The target is a cupin domain-containing protein from Alphaproteobacteria, and the binder is a nanobody. Residues are numbered sequentially along each chain as shown.

Target sequence: MARTMRRGEARVLDLPGRIATEVASAATGASSSTVRLVEIAPGTTSRGPHLHDGFEEVIHVLEGTGVLRTDGGDHPLAPGDTALVPSGERHQTVNTGDVTLALFCVFPVADIRPGTREFESWDSA
Starting nanobody, the first parent: QVQLQESGGGLVQAGGSLRLSCAASGSISKINLWTWYRQAPGKQREWVATMLSYGGTDYASSVEGRFTLSRDNAKNTVYLQMNSLKPEDTAVYYCNLLSDNTFYWGQGTQVTVSS

Structure prediction before any mutation:
Amino acid sequence: MARTMRRGEARVLDLPGRIATEVASAATGASSSTVRLVEIAPGTTSRGPHLHDGFEEVIHVLEGTGVLRTDGGDHPLAPGDTALVPSGERHQTVNTGDVTLALFCVFPVADIRPGTREFESWDSA
Amino acid sequence: QVQLQESGGGLVQAGGSLRLSCAASGSISKINLWTWYRQAPGKQREWVATMLSYGGTDYASSVEGRFTLSRDNAKNTVYLQMNSLKPEDTAVYYCNLLSDNTFYWGQGTQVTVSS
């Protein structure tokens, strides 16, 4: 049966360097998808690089400007852009603009936690 | 620790040119972003341009075609060449460096464009 989620009912995750609103996941009854609305304030990226082992991430930019930093290079982000981050690729989304960088992030798994690895810095192994 | 020093600001007539410099002291990560911002009196700080780790550049629409970023890696320095300056470009220009996962800010340099 189809279900709807009001934004005000969704769980808000106050995470290092960002606020994430998890609008779909196993916690909301999803079997194979996670969707997070991610908001990054200007001039802050206290979250280090990370990767997703076993699944990709699709990042769609709703508002703001920034940079997707990866091991293989940096990619400018503007409203309407979509990035695909393959499994295992370290990445970090940086707000280089002057307003909130708002992202719509999609993962093809219902729980992203077991496959997500965090790094303190780009120089760490 | 990294410290940033901006220079090259000043007074110039409309249509003129200036080159701003931002030099980093100390060792910086090869994974870095250099960003210029500006803030005019009574306005919010706005993004101007970003230099990517491997040489790509991105510009605000208000300056694209007039401003050009370049870098000298041996000096850990980024330059903002500002051509065809307008009175609306009058602001304090700030340099920002994201070295690895750490932000550093400069103190700013004043650019004044007279009509």

All structures and binding outcomes described here are computed predictions; none has been measured in the laboratory.

Consequence of L33Y + N101R + F103Q: much weaker predicted binding. In the parent, Leu33 (CDR1) packs against the target's Val67, Arg69 and Val94. In CDR3, the Asn101 side chain hydrogen-bonds to Gln92 and the backbone of Ser46, while Phe103 covers Gly43, Thr44 and Thr45. The model finds no reliable placement for the variant, so its new contacts are unknown. One possible reason is that tyrosine is too bulky for the space leucine fills. The parent is unchanged.

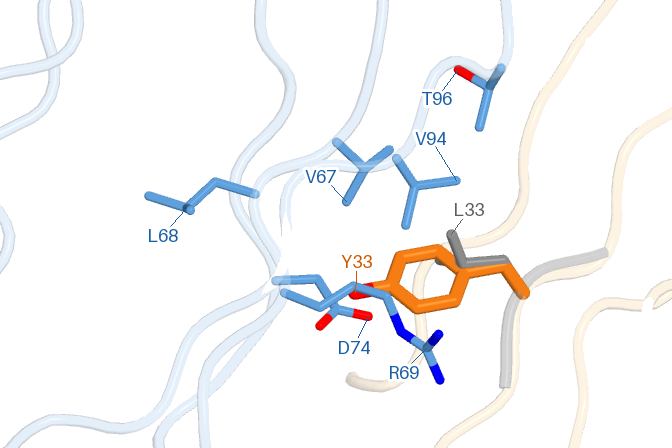
L33Y laid onto the earlier design's pose, with the old side chain in gray, the new one in orange and target residues Val67, Leu68, Arg69, Asp74, Val94 and Thr96 in blue. Throughout, dashed lines are the polar contacts of just the one model drawn; the description keeps to bonds found in a majority of the models.

The predicted grip of the Y54E + D100R variant on the target loosens greatly. Tyr54 (CDR2) rests on the target's Gly73. Asp100 (CDR3) does more: its backbone hydrogen-bonds to Arg69, and its side chain hydrogen-bonds to the backbone of Trp122 and packs on Ser121 and Trp122, despite lying near the like-charged Asp123. No dependable pose emerges for the variant. Arginine is far larger than aspartate and may not fit where the smaller side chain made its hydrogen bond. The starting design remains the parent.

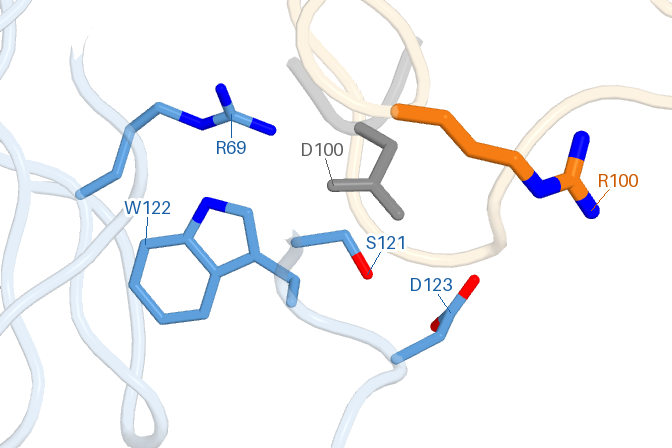
D100R laid onto the earlier design's pose, with target residues Arg69, Ser121, Trp122 and Asp123.

Following D58V + L98W + F103Q, the complex with the target is predicted to be much less stable. Asp58 (CDR2) has only slight contact with the target's Pro76, whereas Leu98 (CDR3) packs on Arg69 and Val94, and Phe103 covers the Gly43–Thr45 loop. The variant's interface cannot be modelled with confidence. Tryptophan's size may be a poor match for the place leucine holds at position 98, though the three mutations are not separated. The parent stays as it was.

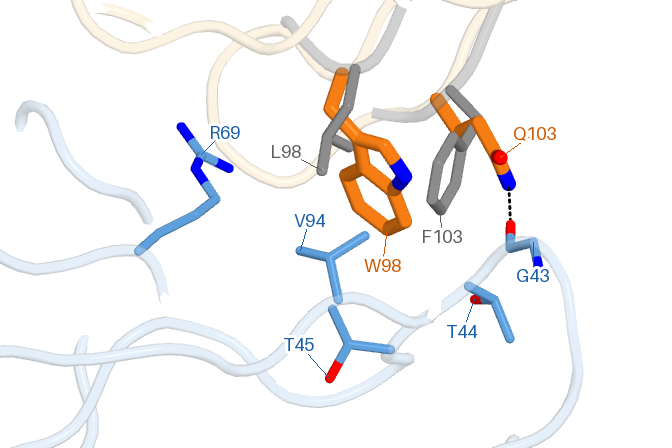
L98W and F103Q, with target residues Gly43, Thr44, Thr45, Arg69 and Val94.

Once I31L + Y54I + D100Y is introduced, the binder becomes a much weaker binder by prediction. Ile31 (CDR1) hydrogen-bonds through its backbone to the target's Arg69 and packs on Trp122, next to the Asp100 contacts. Tyr54 touches Gly73. The variant's placement is too uncertain to show what replaces these contacts. The bulk of tyrosine at position 100, where a small acidic side chain sat, is a plausible cause. None of the three mutations is kept.

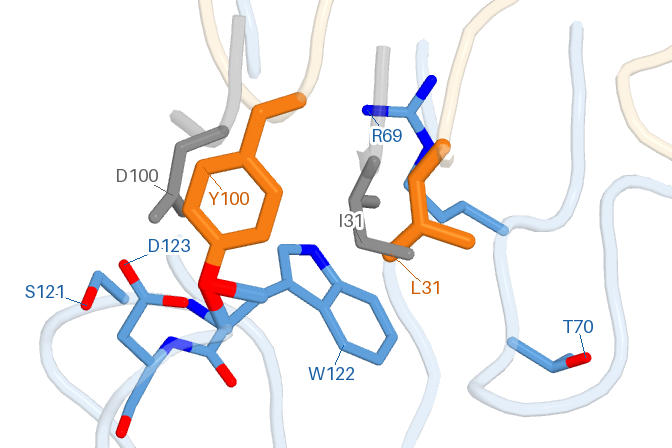
I31L and D100Y, with target residues Arg69, Thr70, Ser121, Trp122 and Asp123.

Consequence of N32D + S53R: weakened binding, by prediction. Asn32 (CDR1) lies at the margin of the interface, lightly touching the target's Arg69 and Asp74. Ser53 (CDR2) hydrogen-bonds to Asp74 through both its backbone and its side chain. The variant gives no trustworthy pose. Arginine's charge could in principle suit Asp74, so its much greater size is the likelier difficulty. The parent carries on without either mutation.

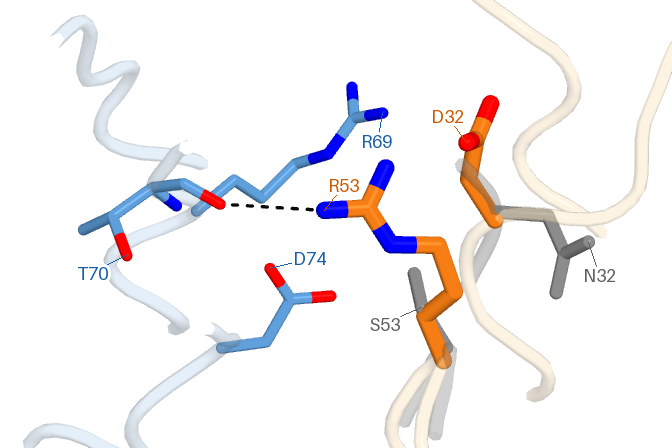
N32D and S53R, with target residues Arg69, Thr70 and Asp74.

The predicted grip of the L33D + Y54L + D100G variant on the target loosens greatly. Leu33 loses its hydrophobic side chain beside the target's Val67 and Val94, Tyr54 its aromatic ring near Gly73, and Asp100 its whole side chain. What the variant does instead cannot be read from an unsettled model. Glycine has no side chain with which to replace Asp100's hydrogen bond to the Trp122 backbone, which may contribute. The starting design is still the parent.

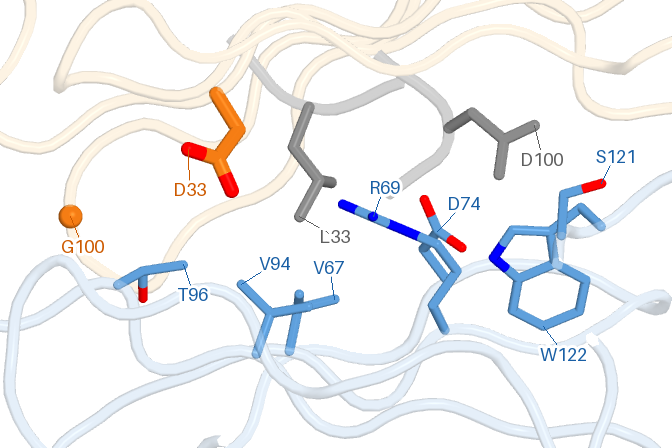
L33D and D100G, with target residues Val67, Arg69, Asp74, Val94, Thr96, Ser121 and Trp122.

Following L98F + N101T + F103L, the complex with the target is predicted to be much less stable. All three positions are in CDR3: Leu98 packs on the target's Arg69 and Val94, Asn101 hydrogen-bonds to Gln92 and the Ser46 backbone, and Phe103 packs on Gly43, Thr44 and Thr45. The variant has no well-defined pose. Threonine is shorter than asparagine and may not reach both hydrogen-bonding partners. The parent keeps its original CDR3.

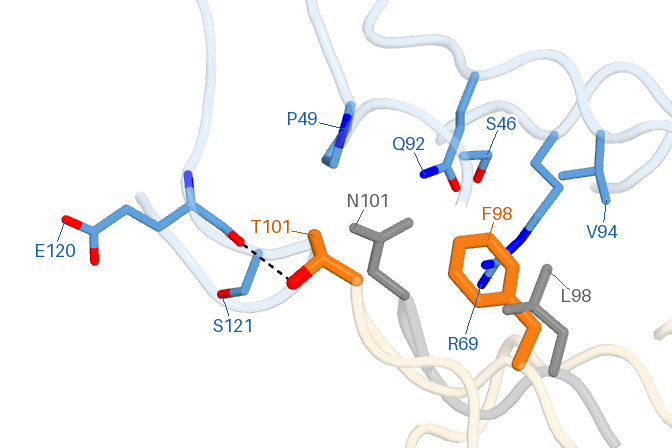
N101T and L98F, with target residues Ser46, Pro49, Arg69, Gln92, Val94, Glu120 and Ser121.

Once L33I + D100V is introduced, the binder becomes a much weaker binder by prediction. Isoleucine is as hydrophobic as Leu33 and about the same size, but branches differently beside the target's Val67, Arg69 and Val94. Valine takes Asp100's place near Ser121 and Trp122. The modelled arrangement is again unreliable. Valine's side chain cannot hydrogen-bond to the Trp122 backbone as aspartate's does, a likely part of the loss. The parent does not change.

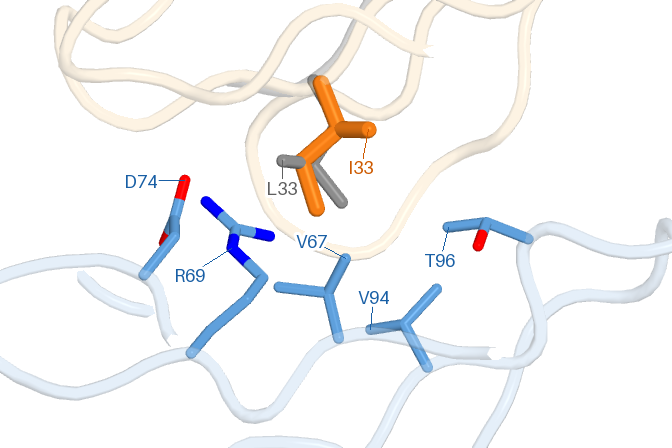
L33I, with target residues Val67, Arg69, Asp74, Val94 and Thr96.

Consequence of S29D + L52M: much weaker predicted binding. Ser29 (CDR1) only grazes the target's Asp123, while Leu52 (CDR2) packs on Val67, Asp74 and Pro76. The new contacts cannot be determined. Aspartate at position 29 would bring a second negative charge towards Asp123, and the resulting repulsion may matter; the effect of methionine at position 52 is not isolated. Both positions revert to the parent's residues.

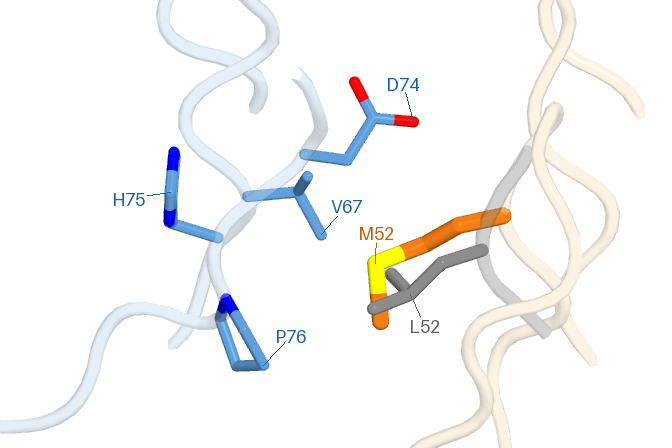
L52M, with target residues Val67, Asp74, His75 and Pro76.

The predicted grip of the N32P + Y54G variant on the target tightens greatly. Pro32 keeps only a light touch on the target's Arg69, and Gly54 gives up the tyrosine's packing on Gly73. Elsewhere, Ile31 now packs on Arg69, Asp58 packs on Pro76, and Asn101 hydrogen-bonds to the Glu120 backbone. Against that, Leu98 loses Arg69, and Asp100 loses its backbone hydrogen bond to Arg69 and its packing on Ser121. These mixed changes do not explain so large a gain, and the two mutations are not separated. Both are carried forward in the new parent.

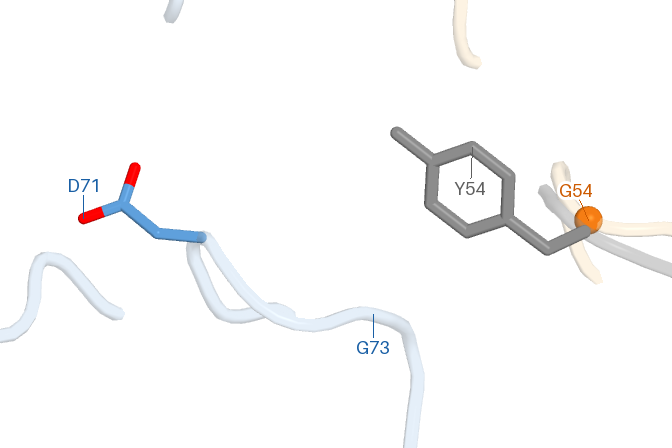
Y54G, with target residues Asp71 and Gly73.

Following L52V + S53R + F103Y, the complex with the target is predicted to be much less stable than the new parent's. Here the contacts can be read. Val52 keeps the target's Val67 and Asp74 but loses Pro76, perhaps because it is shorter than leucine. Arg53 packs on Gly73 and Asp74 and hydrogen-bonds to the Thr70 backbone, but no longer makes serine's side-chain hydrogen bonds to Arg69 and Asp74. Tyr103 keeps phenylalanine's packing and adds Thr45. The contacts alone do not account for so large a drop. The parent retains Pro32 and Gly54 only.

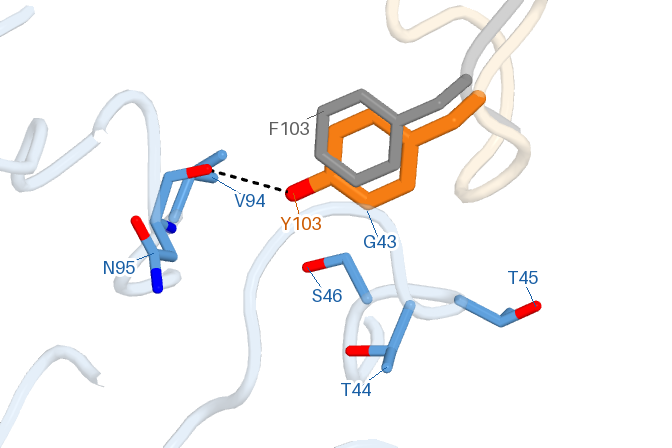
F103Y, with target residues Gly43, Thr44, Thr45, Ser46, Val94 and Asn95.

Once T35Y + N101L + F103H is introduced, the binder becomes a much weaker binder by prediction. Thr35 (CDR1) barely meets the target's Thr96. Asn101 hydrogen-bonds to Gln92 and the Glu120 backbone, and Phe103 packs on Gly43, Thr44 and Val94. No firm pose is available for the variant. Leucine's side chain cannot form hydrogen bonds, so the loss of Asn101's pair is a reasonable suspect. The parent is retained.

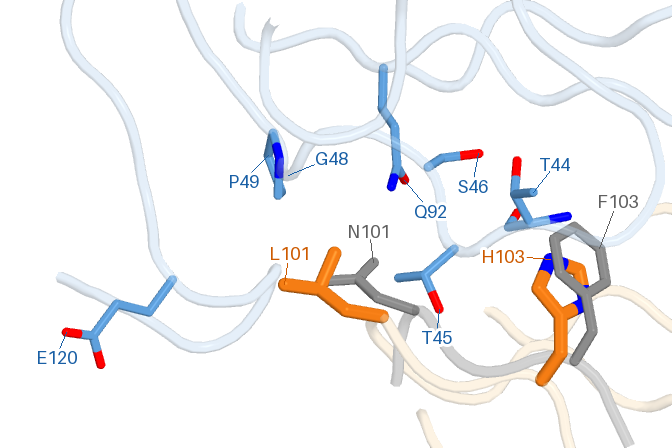
N101L and F103H, with target residues Thr44, Thr45, Ser46, Gly48, Pro49, Gln92 and Glu120.

Consequence of L33M + L52P: much weaker predicted binding. Both leucines face the target's Val67; Leu33 also meets Arg69 and Val94, and Leu52 meets Asp74 and Pro76. The model leaves the variant's position unresolved. Proline is smaller and more rigid than leucine, so it may cover less of the surface at position 52, although methionine at position 33 could share the blame. The parent holds both leucines.

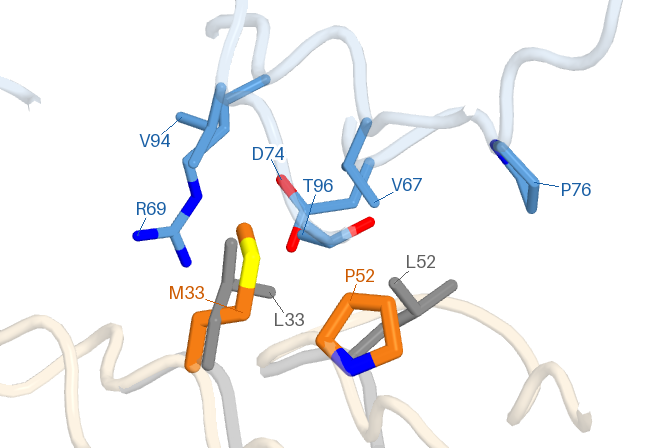
L33M and L52P, with target residues Val67, Arg69, Asp74, Pro76, Val94 and Thr96.

The predicted grip of the L52K + N101R variant on the target loosens greatly. Lysine replaces the leucine that packs on the target's Val67, Asp74 and Pro76, and arginine replaces the asparagine that hydrogen-bonds to Gln92 and the Glu120 backbone. The computed complex is too poorly defined to supply new contacts. Charged lysine is probably a poor substitute for leucine beside Val67 and Pro76. Neither mutation enters the parent.

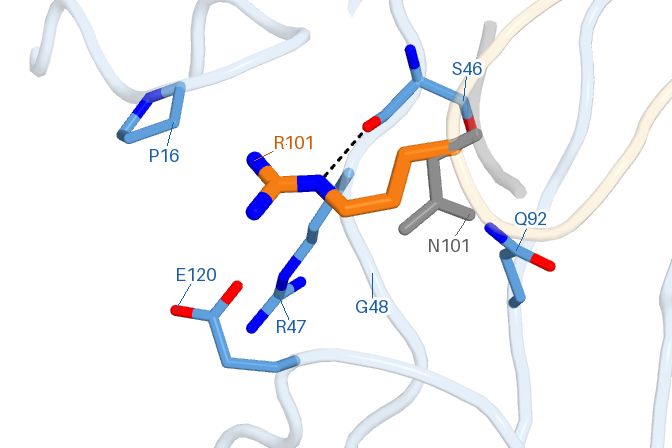
N101R, with target residues Pro16, Ser46, Arg47, Gly48, Gln92 and Glu120.

Following I31V + L33D + F103W, the complex with the target is predicted to be much less stable. Ile31 packs on the target's Arg69 and Trp122, Leu33 on Val67, Arg69 and Val94, and Phe103 on Gly43, Thr44 and Val94. Their replacements have no assured positions. Aspartate's charge is likely to be unwelcome between the two valines, but the changes at positions 31 and 103 cannot be excluded as causes. The parent is untouched.

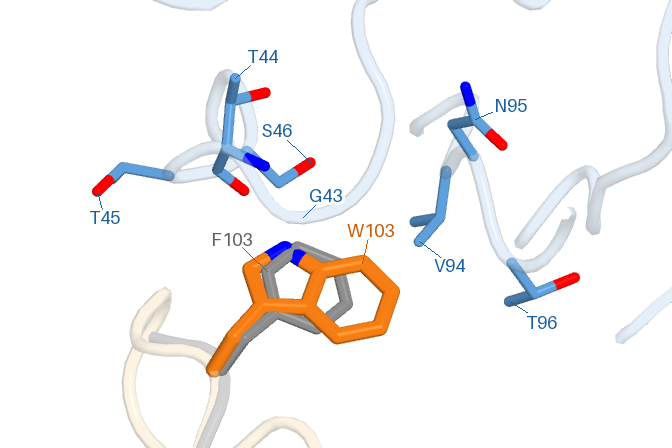
F103W laid onto the earlier design's pose, with target residues Gly43, Thr44, Thr45, Ser46, Val94, Asn95 and Thr96.

Once T35S + N101K is introduced, the binder becomes neither a tighter nor a weaker binder by prediction. Ser35 loses Thr35's faint contact with the target's Thr96. Lys101 gives up asparagine's hydrogen bonds to Gln92 and the Glu120 backbone, but forms a salt bridge with Glu120, packs on Gly48 and gains a backbone hydrogen bond with Ser46. Elsewhere, Trp47 (framework) loses its backbone hydrogen bond to Asp98. The attraction between opposite charges may offset what is lost. With no predicted gain, the parent keeps Thr35 and Asn101.

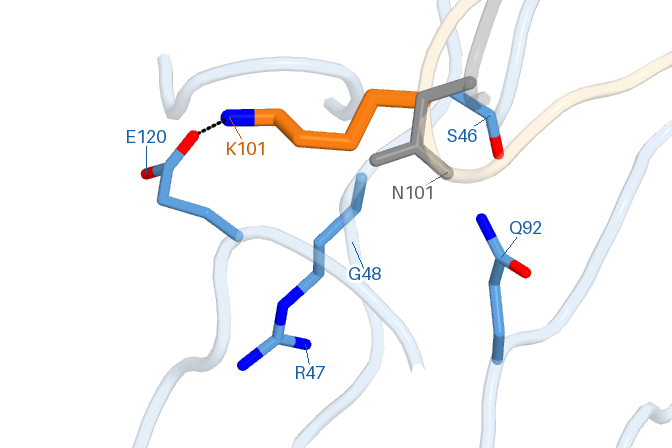
N101K, with target residues Ser46, Arg47, Gly48, Gln92 and Glu120.

Consequence of I31R + P32S + D58T: strengthened binding, by prediction. Arg31 keeps isoleucine's backbone hydrogen bond to the target's Arg69 and its packing on Trp122. Its side chain adds a salt bridge with Asp71 and a hydrogen bond to the Thr70 backbone, though the like-charged Arg90 is near. Ser32 has no lasting contact, and Thr58 still packs on Pro76. Asp100 recovers its backbone hydrogen bond to Arg69. The opposite charges of Arg31 and Asp71 plausibly help, but the mutations are not tested singly. All three join Gly54 in the new parent, with Ser32 replacing Pro32.

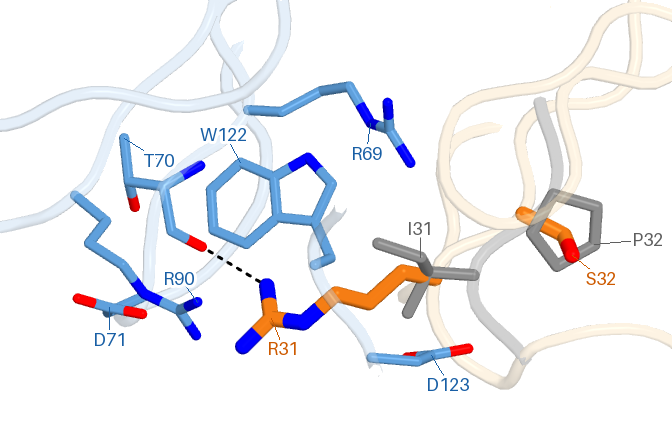
I31R and P32S, with target residues Arg69, Thr70, Asp71, Arg90, Trp122 and Asp123.

The predicted grip of the T50L + D100P variant on the target loosens greatly. Leu50 (CDR2) gains packing on the target's Val67 and Thr96, where Thr50 made only slight contact. Pro100 keeps the backbone hydrogen bond to Arg69 and packing on Asp123, but loses contact with Ser121 and Trp122. It also lacks a side chain able to replace aspartate's hydrogen bonds to the backbones of Trp122 and Asp123, a likely contributor. The Arg31–Asp71 salt bridge disappears too. The parent is kept.

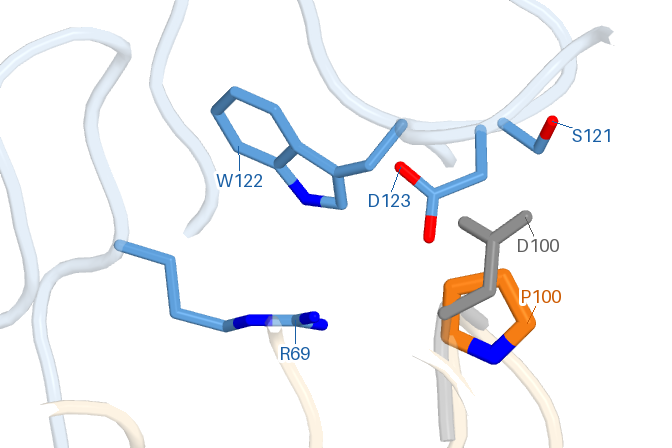
D100P, with target residues Arg69, Ser121, Trp122 and Asp123.

The best design overall is therefore the parent carrying I31R + N32S + Y54G + D58T relative to the start, and its predicted binding is far stronger than the starting design's.

Final nanobody sequence: QVQLQESGGGLVQAGGSLRLSCAASGSISKRSLWTWYRQAPGKQREWVATMLSGGGTTYASSVEGRFTLSRDNAKNTVYLQMNSLKPEDTAVYYCNLLSDNTFYWGQGTQVTVSS

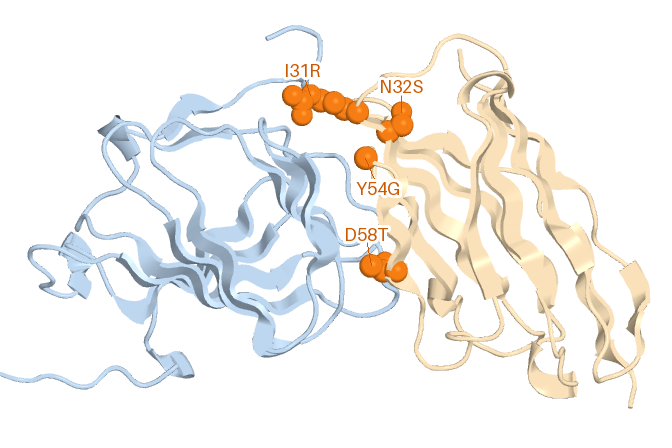
The whole final complex, with the target in pale blue, the binder in pale orange and the side chains that differ from the start shown as orange spheres.

For this target, the predictions favor a hydrophobic centre ringed by specific polar contacts. Leu33, Leu52 and Leu98 supply the centre, against the target's Val67, Arg69, Asp74, Pro76 and Val94. Every replacement tried at these positions, whether larger, charged or merely reshaped, belongs to a variant predicted to be weaker, so leucine is the safest choice, although no such change was tested alone.

Asp100 is best left as a small acidic residue that can hydrogen-bond to the backbones of Trp122 and Asp123; arginine, tyrosine, glycine, valine and proline all appear in much weaker variants. Position 101 favors asparagine, with lysine a possible alternative, whereas arginine, threonine and leucine fare badly in combination. Phe103 should stay: even tyrosine, tryptophan and histidine occur only in losing variants, so an aromatic ring alone is no guarantee. Ser53 is preferable to bulky arginine beside Asp74.

Position 31 can use a positive charge near Asp71, provided that the backbone hydrogen bond to Arg69 and the packing on Trp122 remain. At the margins, small residues are favored: glycine at position 54, serine at 32 and threonine at 58 all sit in the best design, but their separate contributions are unknown. Extra negative charge near Asp123 is best avoided.